# Nanobody substitutions against a bacterial damage-inducible protein

Target, a bacterial damage-inducible protein: MLIPSYTKQFAKDLKKMLKRGKSDEKIKRVIRKLINKERLEARYKNHRLLGNYKNRRECHIEPDWLLIYKIMENEIIFERTGTHSDLFE

Starting nanobody, numbered sequentially along the chain: EVQLVESGGGLVQPGGSLTLSCAASGFAFEDDVMAWYRQAPGKKRELVAAIMLLDFTVYMDSVKGRFTISRDNAKNSVYLQMNSLRAEDTAVYYCARISHIDPSDFSWGQGTLVTVSS

Co-folded model of the target and the binder:
């Protein structure tokens, strides 16, 4: 089981998405799988990010709801969540 | 300075229950990840349970359904309710805090011993 943490910006991002009516159950399910080192199914489109996001990964909770995280040794850091527009505008 | 003080450990029979408490100070309690670790003699520390924003909780497989992590932000306290205790739960239990500002910033208390024995 990975040691979980999150950034202050992730907390703000998540609150924004919940205010928009997004399901906390969906993101909790994904986060629990990542913490437990479970494989994400192909529909989550898990992949590495480029450029300034070196060593980050992205997965899709929904087609336009992204989760950006970083895995180090035995740790996982949840850094951002939101739509493509929110994160990459 | 971060301070974490555990209490509530002791000797209990198999099938029994204990509640561990952790009093926290010196950081922004409600924003950080709080966790319980345990270390049995001769073994590495292992993450038992964690609680994070929105009171989202995770548990190691062997304690799911038996242990419950919770927190009281008004008292800056974290709790571990341990039910249906087994001999393999015998360990020193540590309260831990992971800074949301710097995830490599770990803090622990001095631990509280839980012994499950007939």
């Amino acid at each position: 089981m990975l040691i979980p943490s999150y950034t202050k910006q992730f907390a703000k991002d998540l609150k924004k998405m919940l205010k928009r009516g997004k399901s906390d159950e969906k993101i909790k399910r994904v986060i629990r799988k990542l913490i437990n080192k479970e494989r994400l199914e192909a529909r989550y489109k898990n992949h590495r990010l480029l450029g300034n996001y070196k060593n980050r990964r992205e997965c899709h909770i929904e087609p336009d709801w992204l989760l950006i995280y970083k895995i180090m040794e035995n740790e996982i850091i949840f850094e951002r969540t939101g739509t493509h527009s929110d994160l990459f505008e | 300075e971060v301070q974490l003080v555990e209490s509530g450990g002791g000797l209990v029979q198999p099938g029994g229950s204990l509640t561990l408490s952790c009093a926290a100070s010196g950081f922004a309690f409600e924003d950080d990840v709080m966790a319980w670790y345990r270390q049995a003699p001769g073994k590495k520390r292992e993450l038992v349970a964690a609680i994070m924003l929105l009171d989202f909780t995770v548990y190691m497989d062997s304690v799911k359904g038996r242990f419950t992590i919770s927190r009281d932000n008004a008292k800056n306290s974290v709790y571990l309710q341990m039910n249906s205790l087994r001999a393999e739960d015998t360990a020193v239990y540590y309260c831990a805090r992971i800074s949301h500002i710097d995830p490599s910033d770990f803090s622990w208390g001095q631990g509280t011993l839980v012994t499950v024995s007939s």

Nothing here is measured in a laboratory: the structures are predictions, and each effect is judged by computation.

## Step 1: V33Y and H100Y

Combining V33Y in CDR1 with H100Y in CDR3 is predicted to be neutral, so the starting design remains the incumbent, the best so far. Y33 keeps valine's contacts with target P4 and Y6, adds S5 and hydrogen-bonds to the P4 backbone. Y100 adds target T7 to Y6 and K8. Elsewhere, binder L54 gains a hydrogen bond and I98 loses a contact, with no net benefit.

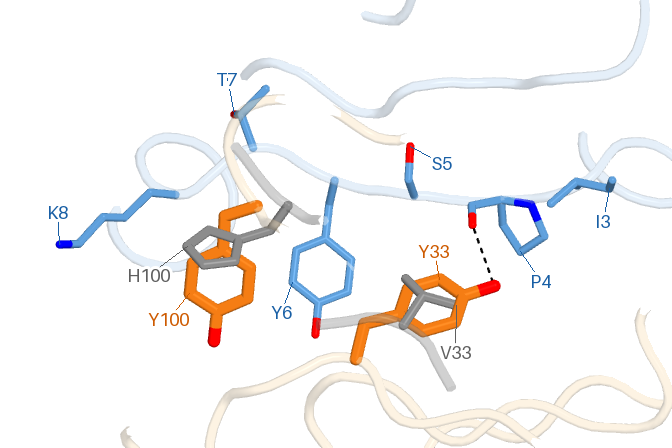
V33Y and H100Y beside target I3 through K8, with old side chains gray, new ones orange and target residues blue. Throughout, dashed lines are the polar contacts of just the one model drawn; some don't hold up in repeat predictions, and the text doesn't count them.

## Step 2: V58W

V58W in CDR2 is predicted to be deleterious. The incumbent's valine rests against target I35, whereas the variant cannot be placed reliably. Tryptophan may be too bulky for this spot.

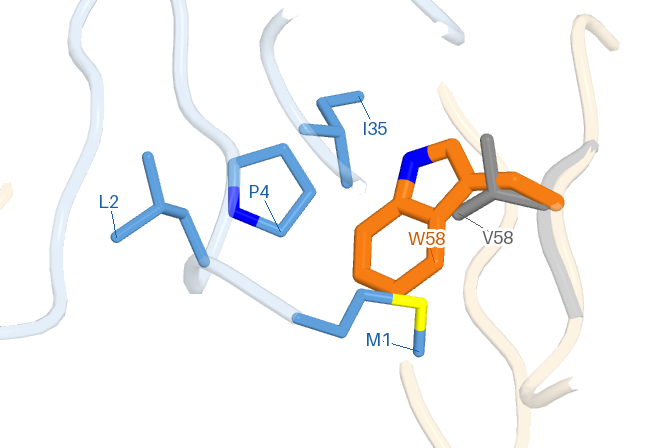
V58W laid onto the earlier design's pose, near target M1, L2, P4 and I35.

## Step 3: V58D and S104A

Predicted affinity falls with V58D in CDR2 and S104A in CDR3. No dependable binding geometry emerges. Binder S104 has no steady contact to lose, so a charge beside hydrophobic target I35 is the likelier cause, although the two substitutions are not separated.

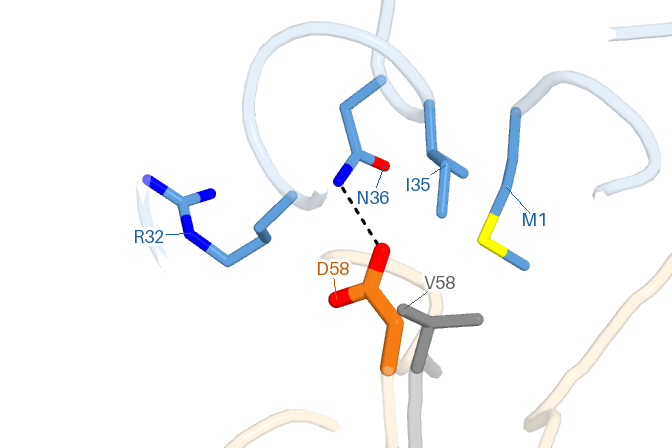
V58D with target M1, R32, I35 and N36.

## Step 4: F56L

The modelled interface improves with F56L in CDR2, and this variant becomes the incumbent. Leucine retains phenylalanine's contacts with target K28 and I31 but gives up R32. The backbone of binder L54 gains a hydrogen bond to target K28, while binder I98 leaves target I3. A smaller hydrophobic side chain may let the loop settle better against the helix.

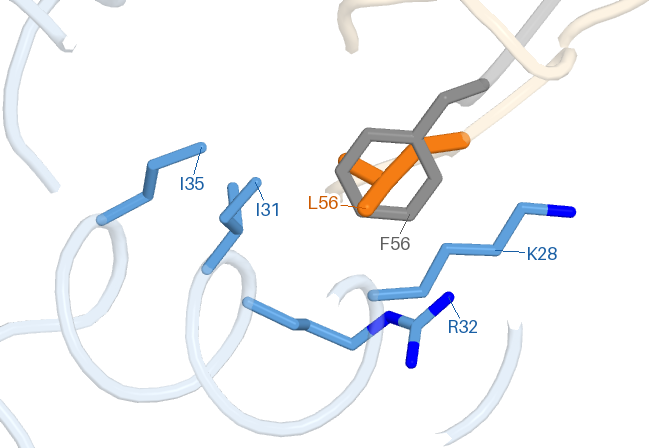
F56L with target K28, I31, R32 and I35.

## Step 5: M52L and T57Y

Together, the CDR2 substitutions M52L and T57Y are predicted to destabilize the complex. M52 touches target P4 and Y6, but the shorter, branched leucine reaches only P4. Binder position 57 keeps its backbone hydrogen bond to target R32. Losing methionine's reach is a plausible cost, though the tyrosine may contribute.

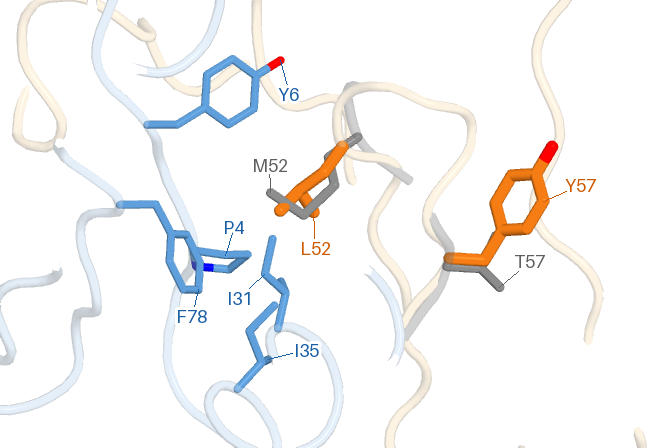
M52L and T57Y with target P4, Y6, I31, I35 and F78.

## Step 6: D31A and T57Y

Pairing D31A in CDR1 with T57Y lowers predicted affinity. Both positions keep their backbone hydrogen bonds, to target Y6 and R32 respectively, so the contacts do not explain the decline. T57Y is shared with step 5, which makes it suspect without isolating it.

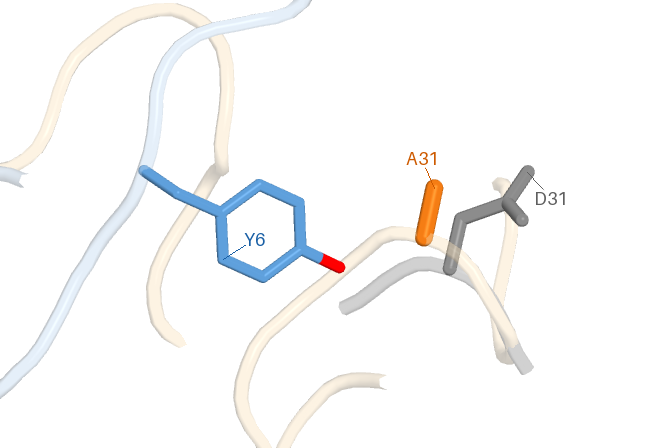
D31A beside target Y6.

## Step 7: M52Y and L54D

With M52Y and L54D in CDR2, the modelled interface deteriorates sharply. The variant has no reliable placement. In the incumbent, M52 meets target P4 and Y6, and L54 lies against target L14, L18 and K28. Burying aspartate among those leucines would probably be costly, and the rigid tyrosine may add strain.

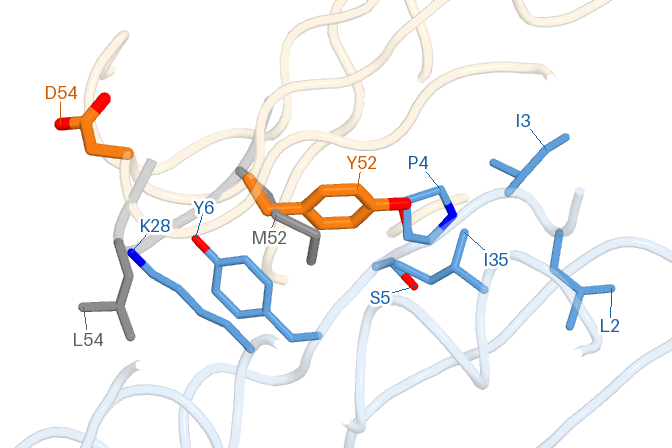
M52Y and L54D laid onto the earlier design's pose, with target L2 through Y6, K28 and I35.

## Step 8: M52Y and P103H

M52Y with the CDR3 substitution P103H is predicted to be deleterious. Y52 keeps target P4 and trades Y6 for I35, while H103 meets target S5 and I77 as proline does. Either change could be responsible. The milder decline suggests that L54D accounts for much of the loss in step 7.

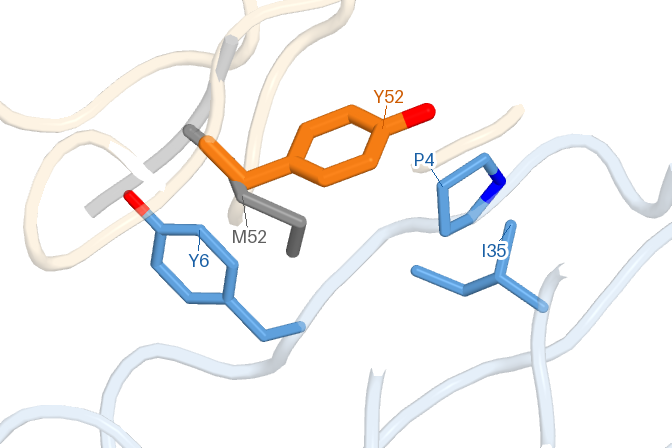
M52Y with target P4, Y6 and I35.

## Step 9: L53Y and V58I

Predicted affinity drops when CDR2 carries L53Y and V58I. Y53 keeps target Y6 and gains A11 but loses F10 and L14, while I58 keeps target I35 and loses M1. Binder L54 also stops packing against target K28, although binder I98 regains target I3. The larger side chains may fit this hydrophobic surface less closely.

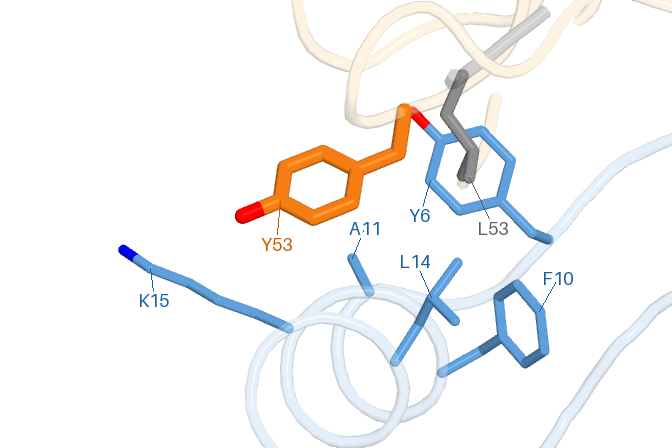
L53Y with target Y6, F10, A11, L14 and K15.

## Step 10: V58L

On its own, V58L is predicted to destabilize the complex. Leucine still meets target I35 but exchanges M1 for R32. Since even this conservative change costs something, the site seems to favor valine's compact shape as well as its hydrophobicity.

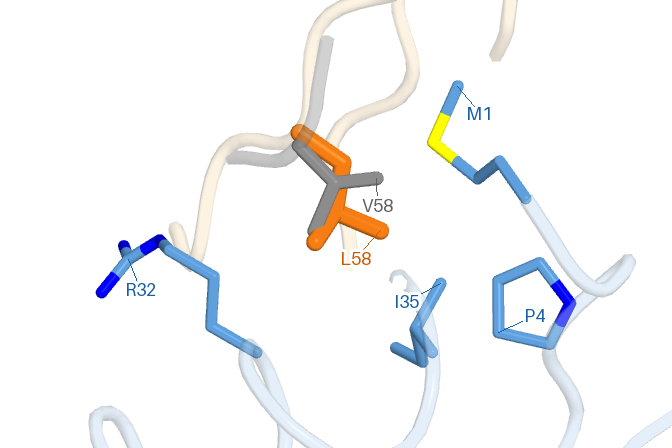
V58L with target M1, P4, R32 and I35.

## Step 11: T57E

T57E in CDR2 leaves predicted affinity about the same and is not carried forward. The backbone hydrogen bond to target R32 gives way to a glancing contact, and no salt bridge appears. That hydrogen bond therefore seems dispensable.

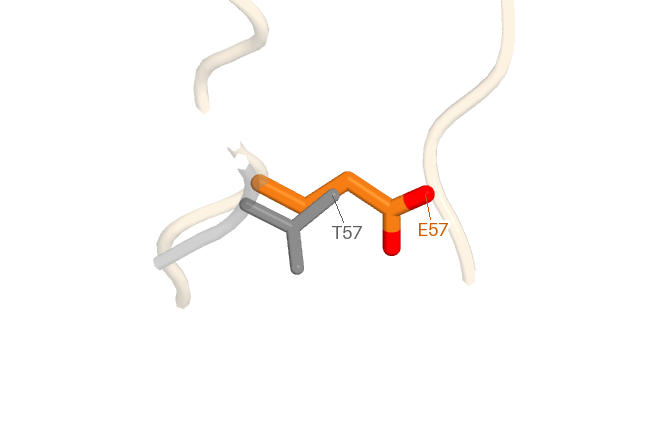
T57E, with no target residue close enough to be drawn.

## Step 12: L53N

The modelled interface deteriorates with L53N. The incumbent's leucine sits among target Y6, F10 and L14, while the variant's position is uncertain. Asparagine is similar in size but polar, which suggests that this patch needs a hydrophobic partner.

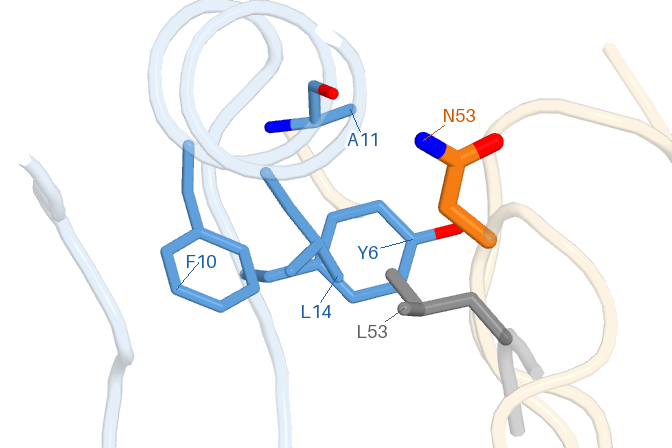
L53N with target Y6, F10, A11 and L14.

## Step 13: L53I and F106I

Predicted affinity rises with L53I in CDR2 and F106I in CDR3, and both join F56L in the incumbent. I53 holds target Y6 and L14 while swapping F10 for A11. I106 grazes target I3, where phenylalanine in the previous incumbent has no steady contact, and binder I98 also returns to I3. CDR3 may sit better against that strand, but neither substitution can take the credit alone.

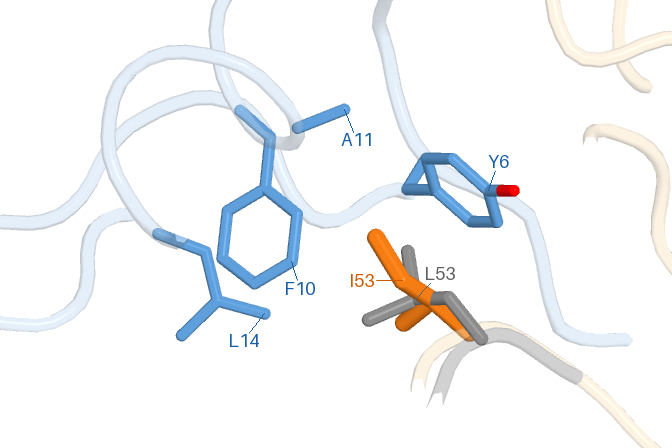
L53I with target Y6, F10, A11 and L14.

## Step 14: I53L and I101G

The reversion I53L, together with I101G in CDR3, is predicted to stabilize the complex. The incumbent now carries F56L, I101G and F106I. Restored L53 reaches target F10 as well as Y6, A11 and L14.

Where I101 has no steady contact, the G101 backbone hydrogen-bonds to target S5 and to the backbone of Y6. Further bonds link the binder's S99 backbone to target S5, and binder H100 to the target's Y6 backbone. Binder V33 and I98 lose target P4 and I3, respectively. Glycine's small size and flexibility plausibly let CDR3 lie along the strand, though the leucine may also help.

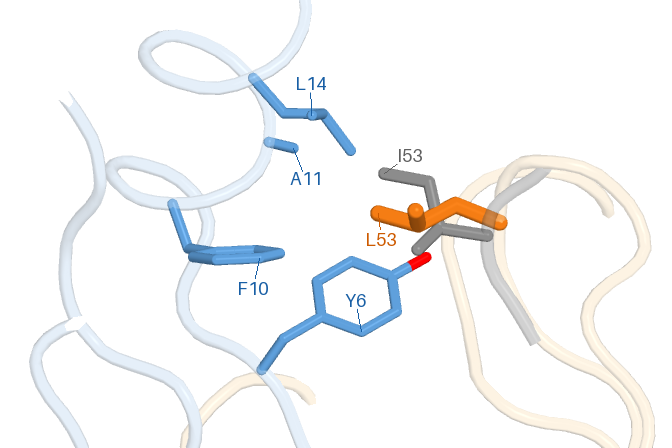
I53L with target Y6, F10, A11 and L14.

## Step 15: H100Y and P103I

H100Y and P103I, both in CDR3, are predicted to be deleterious together. Y100 only brushes target Y6 and T7, losing histidine's hydrogen bond and its contact with K8. I103 keeps none of proline's packing against target I3, S5, E75 and I77. Binder S99 and G101 lose their bonds to target S5, and binder L53 loses target F10, suggesting a wider shift. H100Y is tolerated in step 1, but with a different partner substitution and before these CDR3 bonds form.

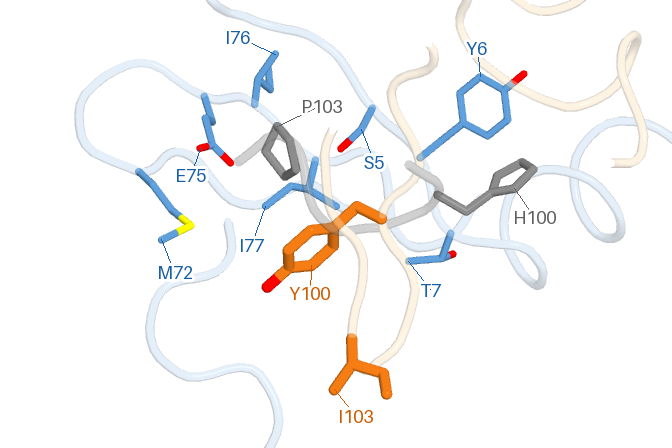
H100Y and P103I with target S5, Y6, T7, E75 and I77.

## Step 16: S104K

S104K in CDR3 is predicted to be neutral, and the incumbent stands. Lysine lies against target E75, which serine only skims, while binder P103 loses target I3. These changes may offset each other, or the opposite charges may be too exposed to matter.

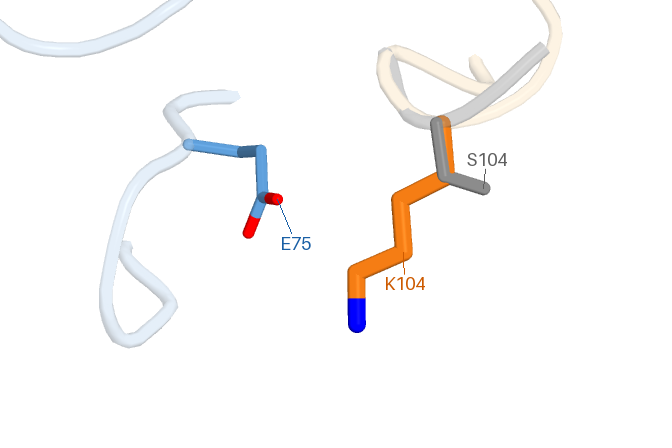
S104K beside target E75.

## Step 17: M52I and P103Y

Predicted affinity falls with M52I and P103Y. I52 retains target P4 but loses I35, and Y103 makes no lasting contact. Binder S99, H100 and G101 lose hydrogen bonds to target S5 or Y6. A new bond from binder S104 to target E75 and renewed contact between binder V33 and target P4 do not compensate. As in step 15, removing proline may unsettle the loop.

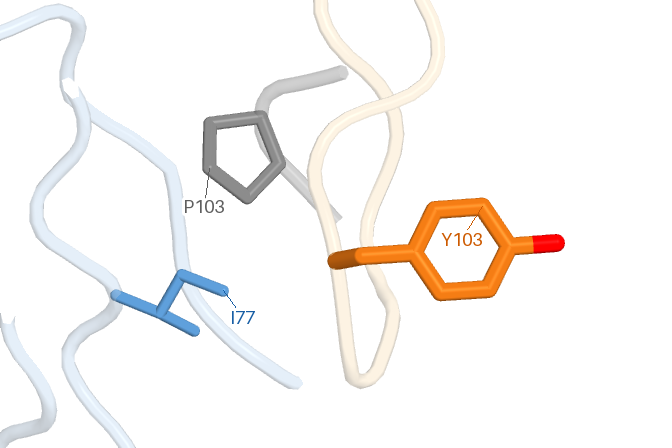
P103Y beside target I77, with the old binder laid onto the new pose.

## Step 18: V33R and L53S

V33R and L53S are predicted to destabilize the complex severely. No trustworthy arrangement results. In the incumbent, both residues touch target Y6, and L53 also covers target F10, A11 and L14. Serine probably leaves that patch unfilled while arginine brings bulk and charge beside it, but their shares are unknown.

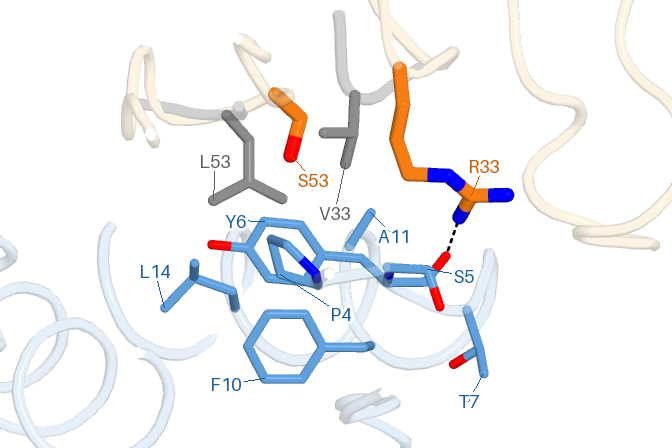
L53S and V33R with target P4, Y6, F10, A11 and L14.

## Step 19: G101L and D102Y

With G101L and D102Y in CDR3, the modelled interface deteriorates. L101 loses glycine's hydrogen bonds and only grazes target Y6, and Y102 loses aspartate's faint contact with target S5. Binder S99 and H100 lose their bonds too, and binder L53 loses target A11, while binder V33 and I98 regain target P4 and I3. This largely reverses the contact changes of step 14, supporting a role for glycine, although D102Y may contribute.

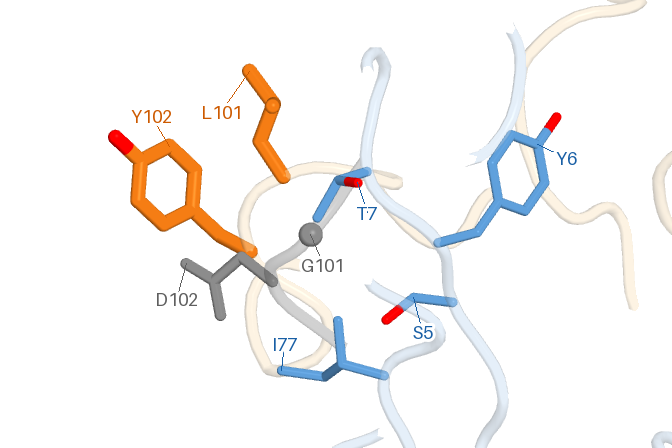
G101L and D102Y with target S5, Y6, T7 and I77.

## The resulting design: F56L, I101G and F106I

The step 14 variant is the best overall, with a confidently modelled interface that is predicted to be far better than the starting one.

Its sequence: EVQLVESGGGLVQPGGSLTLSCAASGFAFEDDVMAWYRQAPGKKRELVAAIMLLDLTVYMDSVKGRFTISRDNAKNSVYLQMNSLRAEDTAVYYCARISHGDPSDISWGQGTLVTVSS

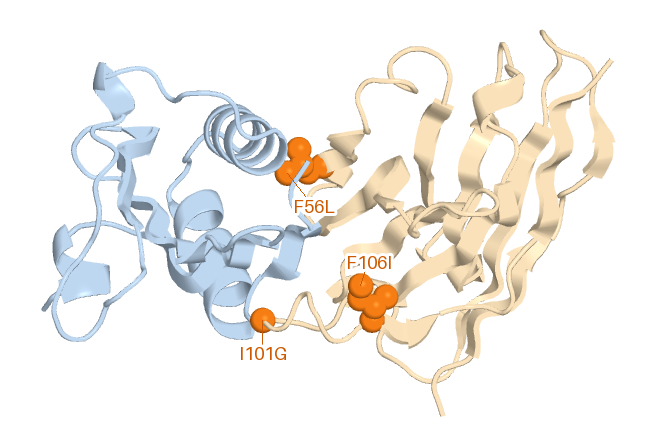
The whole final complex, with the target pale blue, the binder pale orange and the substitutions F56L, I101G and F106I as orange spheres.

## What this target wants from a binder

The predictions favor moderately sized hydrophobic side chains in CDR2, set against the target's helices. Binder L53 covers target Y6, F10, A11 and L14, and isoleucine also appears workable there. Binder L54 meets target L14, L18 and K28. Leucine is favored over phenylalanine at binder position 56, against target K28 and I31, and this is the only predicted gain isolated to one substitution. Around target I35, the preferred binder residues are a flexible methionine at 52 and a compact valine at 58.

Along the target strand at S5 and Y6, the predictions favor hydrogen bonds, largely involving backbone atoms, from binder D31, S99, H100 and G101. Glycine at 101 appears to allow the close approach, while proline at 103 rests against target I3, S5, E75 and I77. Binder I106 is retained, but its own contribution is unresolved.

The models argue against polar or charged residues at binder positions 53 and 54, larger or charged ones at 58, and replacing M52, G101 or P103, though much of that evidence comes from paired substitutions. Adding a complementary charge at 57 or 104 brings no predicted gain.